# A nanobody against a bacterial MIP18 family-like domain

The target is a bacterial MIP18 family-like domain-containing protein, or possibly one domain of it: MSEAAGMPTEDQLRAAIRPIQDPEIHLGILDLGLIYGVQSEPNGTVRVRMTLTSPACPVGPLLQAQVHSALLKLPGVKEAKVELVWDPPWDPRTMATDDIKMELGLL

The starting nanobody, numbered sequentially along its chain, is: QVQLVESGGGLVQPGRSLRLSCAASGYTLSNFLVAWYRQAPGKQRELVASIGFGGGINYADSVKGRFTISRDNGKNTVYLQMNSLKPEDTAVYYCNVGGSSYWGQGTQVTVSS

In silico complex, binder last:
Amino acid sequence: MSEAAGMPTEDQLRAAIRPIQDPEIHLGILDLGLIYGVQSEPNGTVRVRMTLTSPACPVGPLLQAQVHSALLKLPGVKEAKVELVWDPPWDPRTMATDDIKMELGLL
Amino acid sequence: QVQLVESGGGLVQPGRSLRLSCAASGYTLSNFLVAWYRQAPGKQRELVASIGFGGGINYADSVKGRFTISRDNGKNTVYLQMNSLKPEDTAVYYCNVGGSSYWGQGTQVTVSS
Repeated sequence: MSEAAGMPTEDQLRAAIRPIQDPEIHLGILDLGLIYGVQSEPNGTVRVRMTLTSPACPVGPLLQAQVHSALLKLPGVKEAKVELVWDPPWDPRTMATDDIKMELGLL
Repeated sequence: QVQLVESGGGLVQPGRSLRLSCAASGYTLSNFLVAWYRQAPGKQRELVASIGFGGGINYADSVKGRFTISRDNGKNTVYLQMNSLKPEDTAVYYCNVGGSSYWGQGTQVTVSS
């Protein structure tokens, strides 16, 4: 449920992010566990905390821009803030879905 | 601005159970990766369990099969059910959302024979 009137719901936020893939491995960033959280804020801002597969990932700015653009297309969103975060460090064994773990050979 | 409060710790004998709770104000916890960490005296804080925004659940090897992380969205709470407790589980336990630099006071778990 949205915490603010006219803001996207949790399901709408997930749906907007779901098509975005890591361009090197072609797996969805949501299912990889790269999204650490999303929140609608009362002032028309959506905040996303996300990480990358490594701190040196060369596609970081591209992924941030894709997330930013997808959120701004949602009704009620005036501003999107996409933050890179590093704690806890990304680990697909702990953070990816079971389907993704199978594709990566981790199960 | 955003606060996480841990509760449910205590002093118990080995083999017993405790359930820890992580409650939040200012967050809807189902929108976040939520993780439990622990810190024993003189040691670094270590990840114990996590439940991810995309649905993934994982555990540290030392607690697999004994601890269960779960989420109750109706209560906006994440739990850590700790069964078959051992003295080496003694620590202060913290919950945190992914990427946050805020750490609460934690809840003390002491397992003593």

All structures here, and the effect attributed to each sequence change, are computed predictions rather than measurements.

## The three binding loops

The first mutant carries G99T in CDR3, the third of the nanobody's binding loops. The starting design has no reliably predicted position on the target, so G99 has no identifiable partners. The substitution is predicted to be deleterious, and the starting sequence remains the working design. The mutant cannot be placed with confidence either. Threonine permits fewer backbone conformations than glycine, which may matter in this loop.

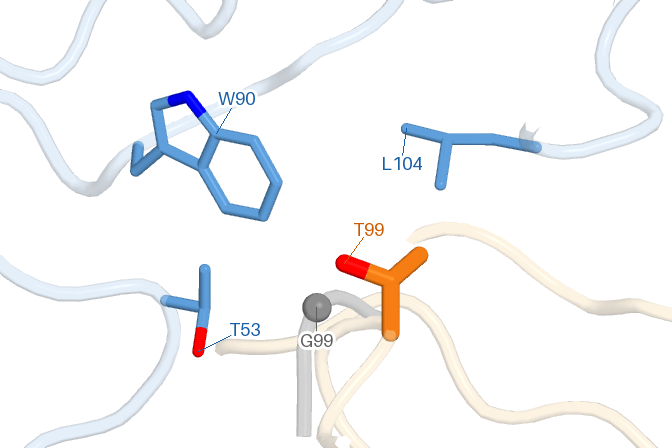
G99T near target T53, W90 and L104, with the old binder overlaid on the new pose, the old side chain in gray, the new one in orange and target residues in blue. These views use one predicted model apiece and draw its polar contacts as dashes; only those that persist from model to model count as bonds in the text.

G56S adds a small polar side chain to CDR2, at another glycine whose partners are unknown. It is predicted to be neutral and is not kept. The binding mode stays uncertain, which suggests that serine adds too little here to anchor the loop.

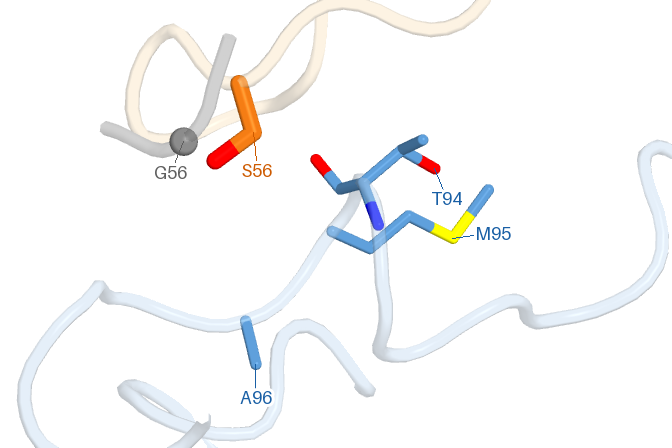
G56S with target T94, M95 and A96.

In CDR1, L33V shortens a leucine that has no assignable contacts. Predicted affinity decreases, so leucine stays. Valine offers less reach and less hydrophobic surface, but without a dependable complex that explanation is tentative.

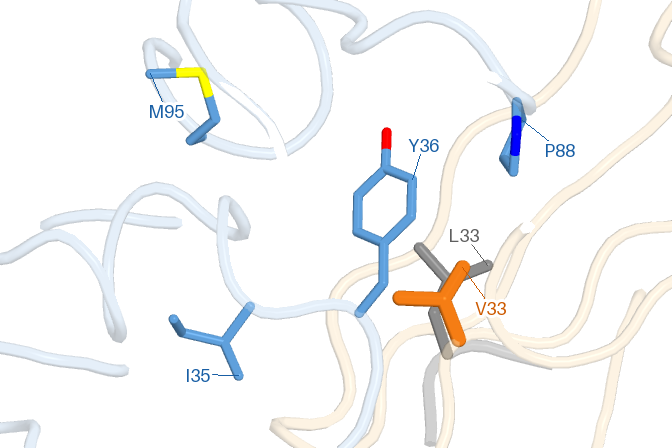
L33V with target I35, Y36, P88 and M95.

G26A adds a methyl group at the beginning of CDR1, where contacts are likewise undefined. Predicted affinity is essentially unchanged, and glycine is retained. The methyl appears to be tolerated without helping the nanobody settle on a site.

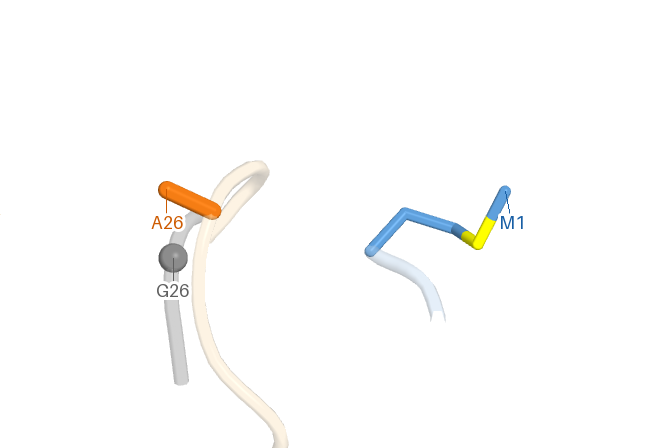
G26A with target M1.

S30N exchanges a CDR1 hydroxyl, with no established partner, for a larger amide. The substitution is predicted to be neutral and is not adopted. Both side chains can donate and accept hydrogen bonds, although the placement remains too uncertain to show whether either does.

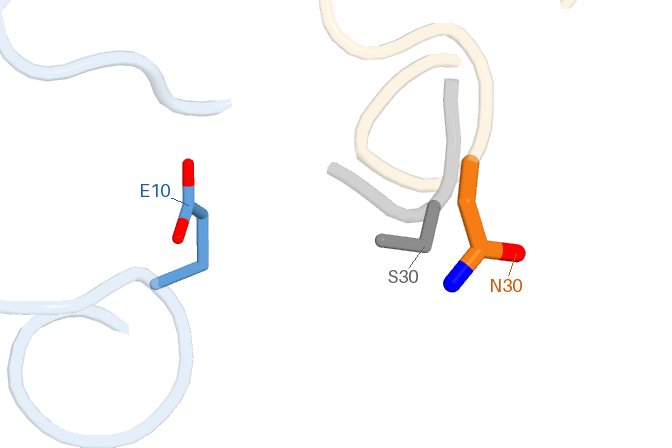
S30N with target E10.

G99D puts a negative charge in place of the CDR3 glycine, whose surroundings are still unresolved. It is expected to reduce affinity and is discarded. No credible arrangement emerges, so the effect of charge cannot be separated from that of losing glycine.

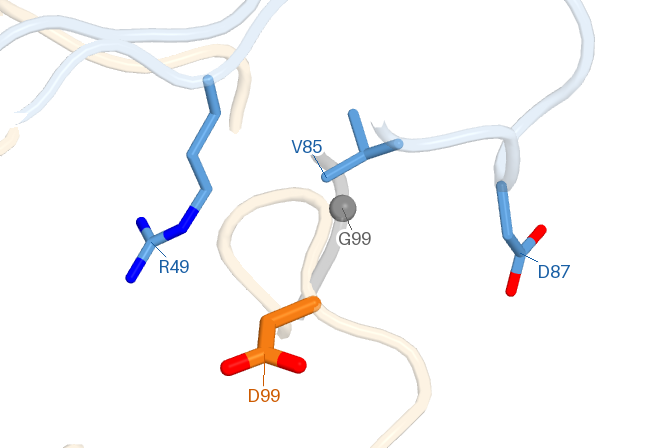
G99D with target R49, V85 and D87.

G99K gives the same unplaced position a long, positively charged side chain. This is predicted to diminish binding, and the working design is unchanged. The complex is again uncertain, but losses with neutral, acidic and basic replacements suggest that glycine's size or flexibility matters more than charge.

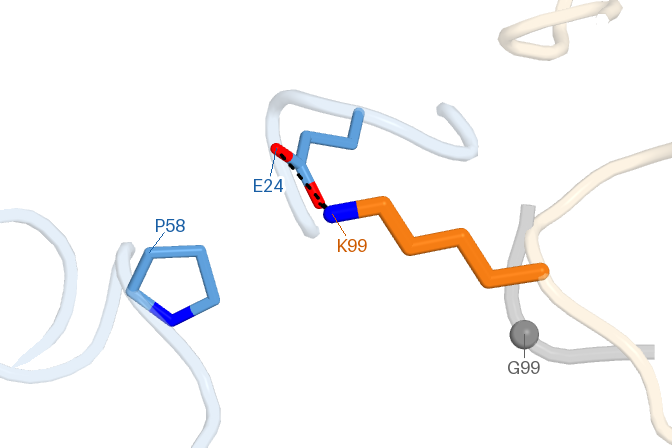
G99K near target E24 and P58, with the old binder overlaid on the new pose.

The double mutant N31G/G99S removes a side chain from CDR1 and adds one to CDR3, at positions with no defined contacts. Predicted affinity decreases, and neither substitution is carried forward from this mutant. Its binding mode is unresolved. The result fits a preference for G99, though it cannot be assigned to either change alone.

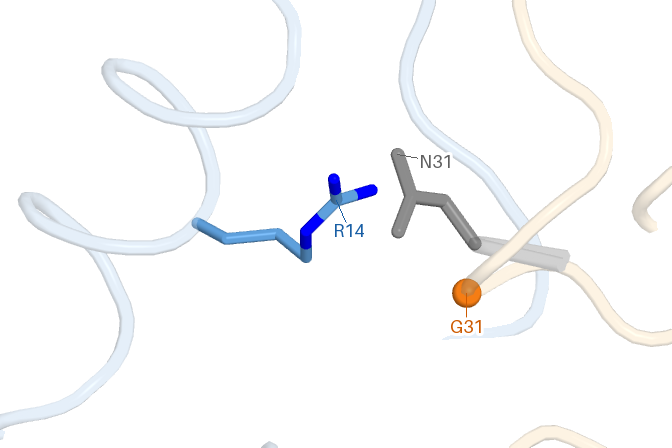
N31G, from N31G/G99S, near target R14, with the old binder overlaid on the new pose.

N31G/G56Q pairs the same CDR1 substitution with a glutamine in CDR2, again replacing residues without known partners. The pair is expected to enhance affinity and becomes the working design. The nanobody now takes up a well-defined position. Its G31 forms a backbone-to-backbone hydrogen bond with V38 in a target strand, while its Q56 rests against T94 and M95 in a target loop. Glycine may let CDR1 approach the strand closely, and glutamine may supply reach that serine lacked. Neither substitution is tested alone, so the credit belongs to the pair.

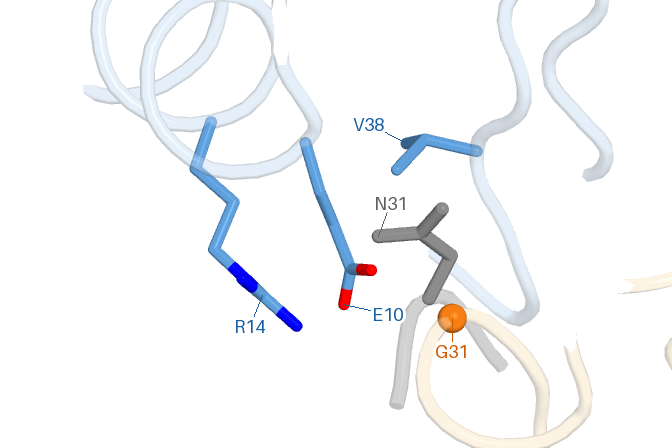
N31G, from N31G/G56Q, with target E10, R14 and V38.

## CDR1 and CDR2 around the target strand

F32Y adds a hydroxyl to a CDR1 ring that lies over target G37 and Q39. The change is predicted to be neutral, and phenylalanine stays. Tyrosine keeps both contacts, hydrogen-bonds to Q39 and reaches target R49. Elsewhere the binder gains interactions with target R14 and T94, but its L33 and L47 leave target P88, and its V97 backbone loses a hydrogen bond to R49. These gains and losses may roughly cancel.

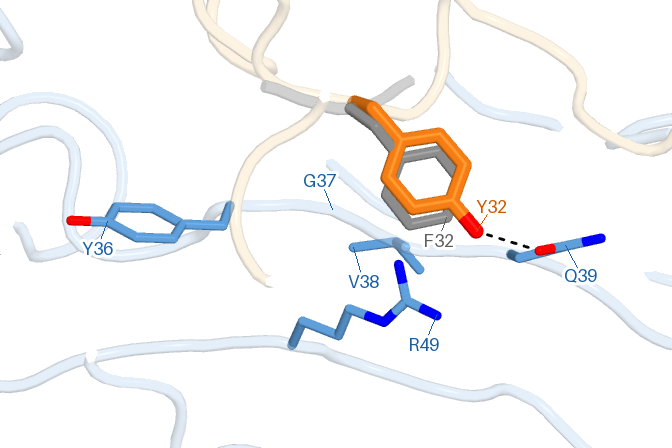
F32Y with target Y36, G37, V38, Q39 and R49.

F53L replaces a CDR2 aromatic ring that sits against target R14 and I35. Predicted affinity increases greatly, and the substitution joins the working design. Leucine keeps the contact with I35 and extends along target Y36, G37 and V38. A smaller, branched side chain probably fits beside this strand better than a rigid, flat ring, while still burying hydrophobic surface.

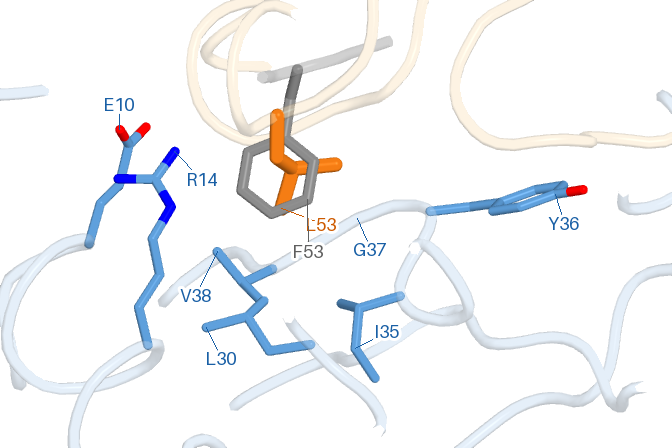
F53L with target R14, I35, Y36, G37 and V38, among others.

Q56M replaces the CDR2 glutamine, now in contact with target M95, with a nonpolar side chain of similar length. It is predicted to be deleterious, so glutamine remains. Methionine still touches M95 and adds target T97, so lost packing does not explain the result. A polar amide may simply suit the edge of this loop better.

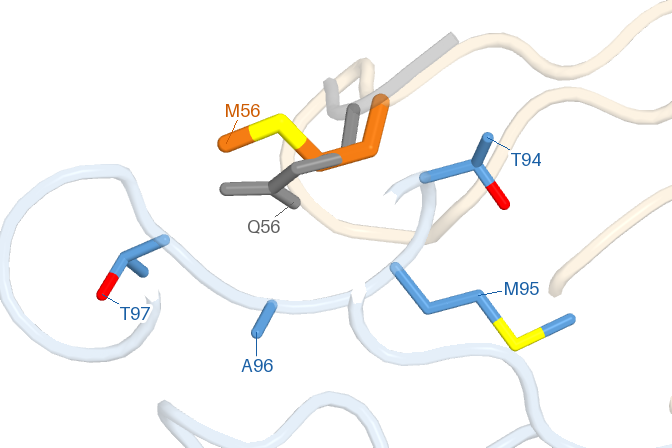
Q56M with target T94, M95, A96 and T97.

S30G removes a CDR1 side chain that hydrogen-bonds to E10 in a target helix, at a position whose backbone also bonds to target R14. Predicted affinity decreases sharply, and serine is kept. The backbone bond to R14 survives, but the bond to E10 is gone. A hydroxyl is a good donor to a carboxylate, so its removal is the likely cause, perhaps compounded by a more mobile loop. The earlier neutral result for asparagine, also a donor, is compatible with this, though it comes from a design with no settled pose.

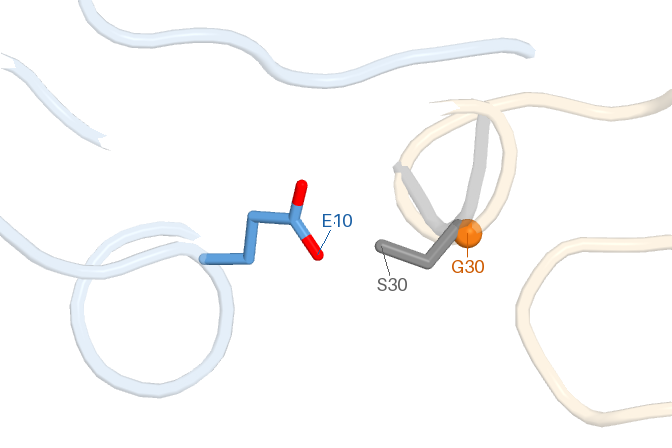
S30G with target E10.

## CDR3 and the surface around target Y36 and R49

S100Q lengthens a CDR3 residue that only grazes target R49. It is expected to reduce affinity and is set aside. Glutamine makes no closer contact with R49, while binder Q56 gains a hydrogen bond to the backbone of target M95. These contacts do not account for the decrease.

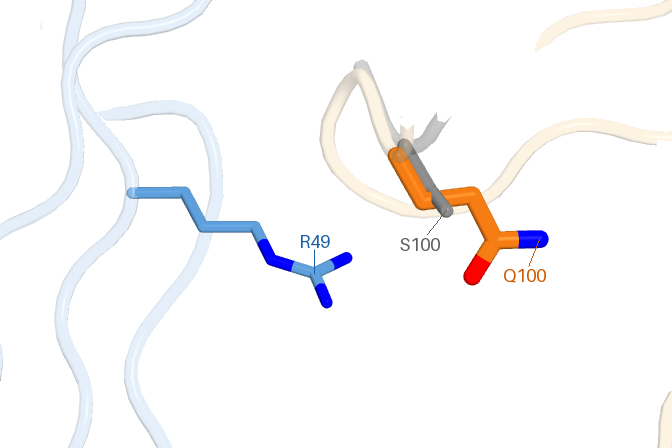
S100Q with target R49.

G98M adds a long hydrophobic side chain where the binder lightly brushes target Y36, R49 and V85. The mutant is predicted to diminish binding, so G98 stays. Methionine packs against target Y36, P88 and M95, and other binder residues gain contacts with T94 and M95. In CDR1, however, G26 and F32 lose their interactions with target Q39, and G31 loses a backbone hydrogen bond to target E10. Making room for methionine may shift the nanobody at the expense of CDR1.

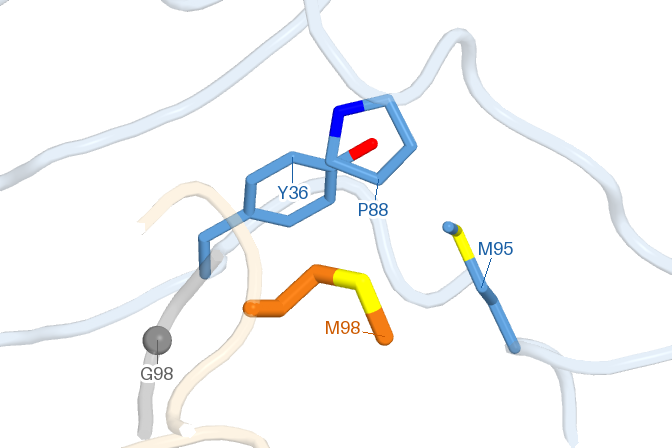
G98M near target Y36, P88 and M95, with the old binder overlaid on the new pose.

G99R alters the neighboring glycine, which now lies in marginal contact with target Y36, V85 and D87. Predicted affinity decreases, and glycine is retained. Arginine lies against target Y36, P88 and M95 and bonds through its backbone to R49, while binder Y27 and L53 also gain contacts. In exchange, binder G31 and framework Y37 lose hydrogen bonds to target E10 and D87, respectively, and binder L33 leaves target P88. Together with the other replacements of G99, this suggests that a side chain here disturbs the fit of the loop, whatever its chemistry.

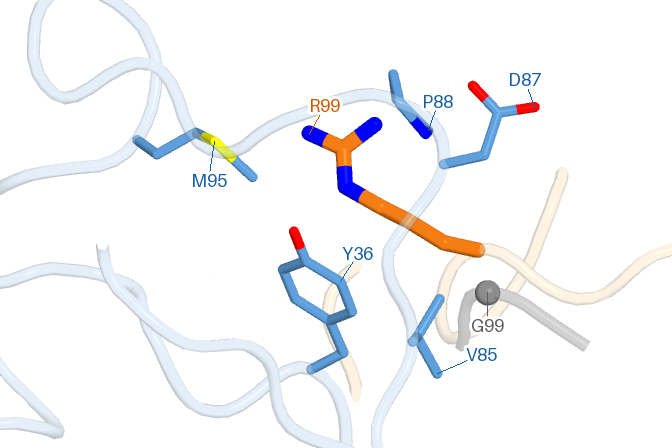
G99R with target Y36, V85, D87, P88 and M95.

## The target's strand face and M95 loop

F32W enlarges the CDR1 ring that covers target G37 and Q39. It is predicted to boost binding and enters the working design. Tryptophan spans target G37, V38, Q39, R47 and R49 and hydrogen-bonds to Q39. The backbones of binder T28 and L53 gain bonds to target Q39 and R14, respectively, although L53 loses touch with V38. Target G37, lacking a side chain, plausibly leaves room for a broad ring. Tyrosine also bonded to Q39 and reached R49 without a predicted benefit, so the indole's wider coverage is the likelier advantage, with the caveat that tyrosine was tested before F53L.

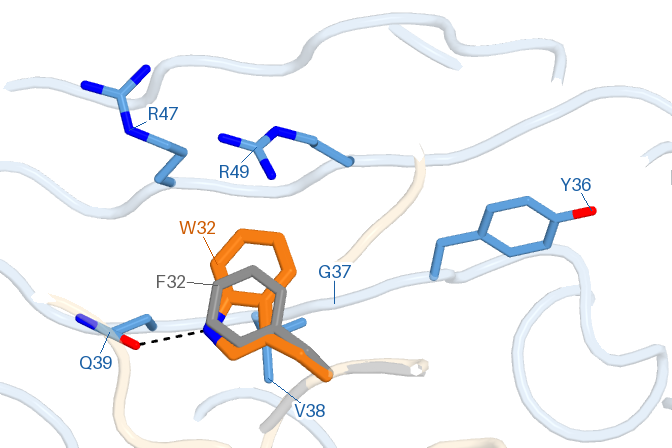
F32W with target Y36, G37, V38, Q39, R47 and R49.

G52N places an amide at a CDR2 position that has no persistent contact with the target. It is predicted to be beneficial and is kept. Asparagine forms a hydrogen bond to the backbone of target M95. This short polar link probably helps secure CDR2 to the loop that binder Q56 already touches.

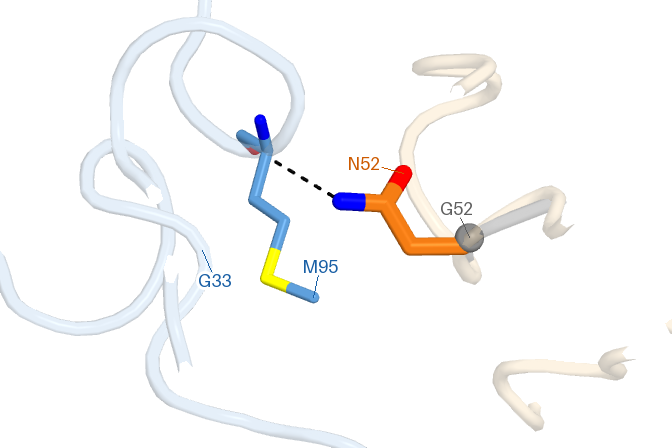
G52N with target G33 and M95.

## The interface as a whole

The best design carries N31G/F32W/G52N/F53L/G56Q. Its interface is modelled with confidence, and its predicted affinity is far above that of the starting nanobody.

Its sequence is: QVQLVESGGGLVQPGRSLRLSCAASGYTLSGWLVAWYRQAPGKQRELVASINLGGQINYADSVKGRFTISRDNGKNTVYLQMNSLKPEDTAVYYCNVGGSSYWGQGTQVTVSS

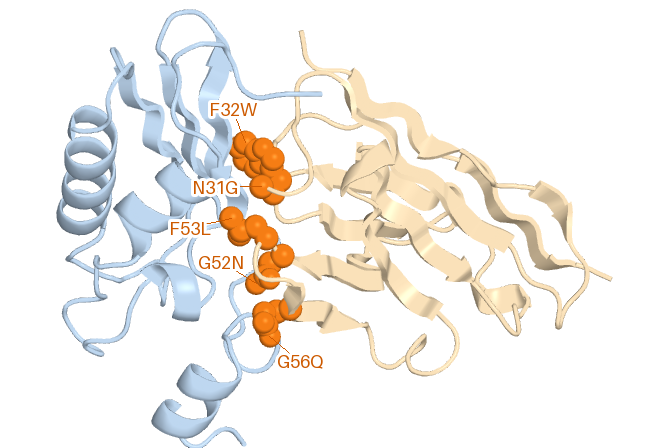
The final complex, with the target in pale blue, the binder in pale orange and the side chains that differ from the start as orange spheres.

The predictions favor a binder that lays CDR1 along the target strand from Y36 to Q39. Binder G31 and L33 pair backbone to backbone with target V38 and Y36, and the backbones of binder G26 and T28 bond to Q39. The favored CDR1 has a hydrogen-bond donor at position 30 for target E10, a broad aromatic ring at 32 over target G37, and leucine at 33 against target Y36 and P88. Binder Y27 and the V97 backbone engage target R49, while binder L47 and N58 touch target P88 and T94, although those positions were never varied.

In CDR2, the predictions favor leucine over phenylalanine at 53, beside target I35 and Y36, and polar amides at 52 and 56 facing the target's M95 loop. The gain from introducing Q56 is shared with G31.

They disfavor removing the hydroxyl of binder S30, putting methionine at 56, or enlarging CDR3 positions 98 to 100. Bulk at 98 or 99 adds packing but comes with lost CDR1 contacts and lower predicted affinity, so the favored binder keeps this part of CDR3 small and lets CDR1 and CDR2 carry the interface.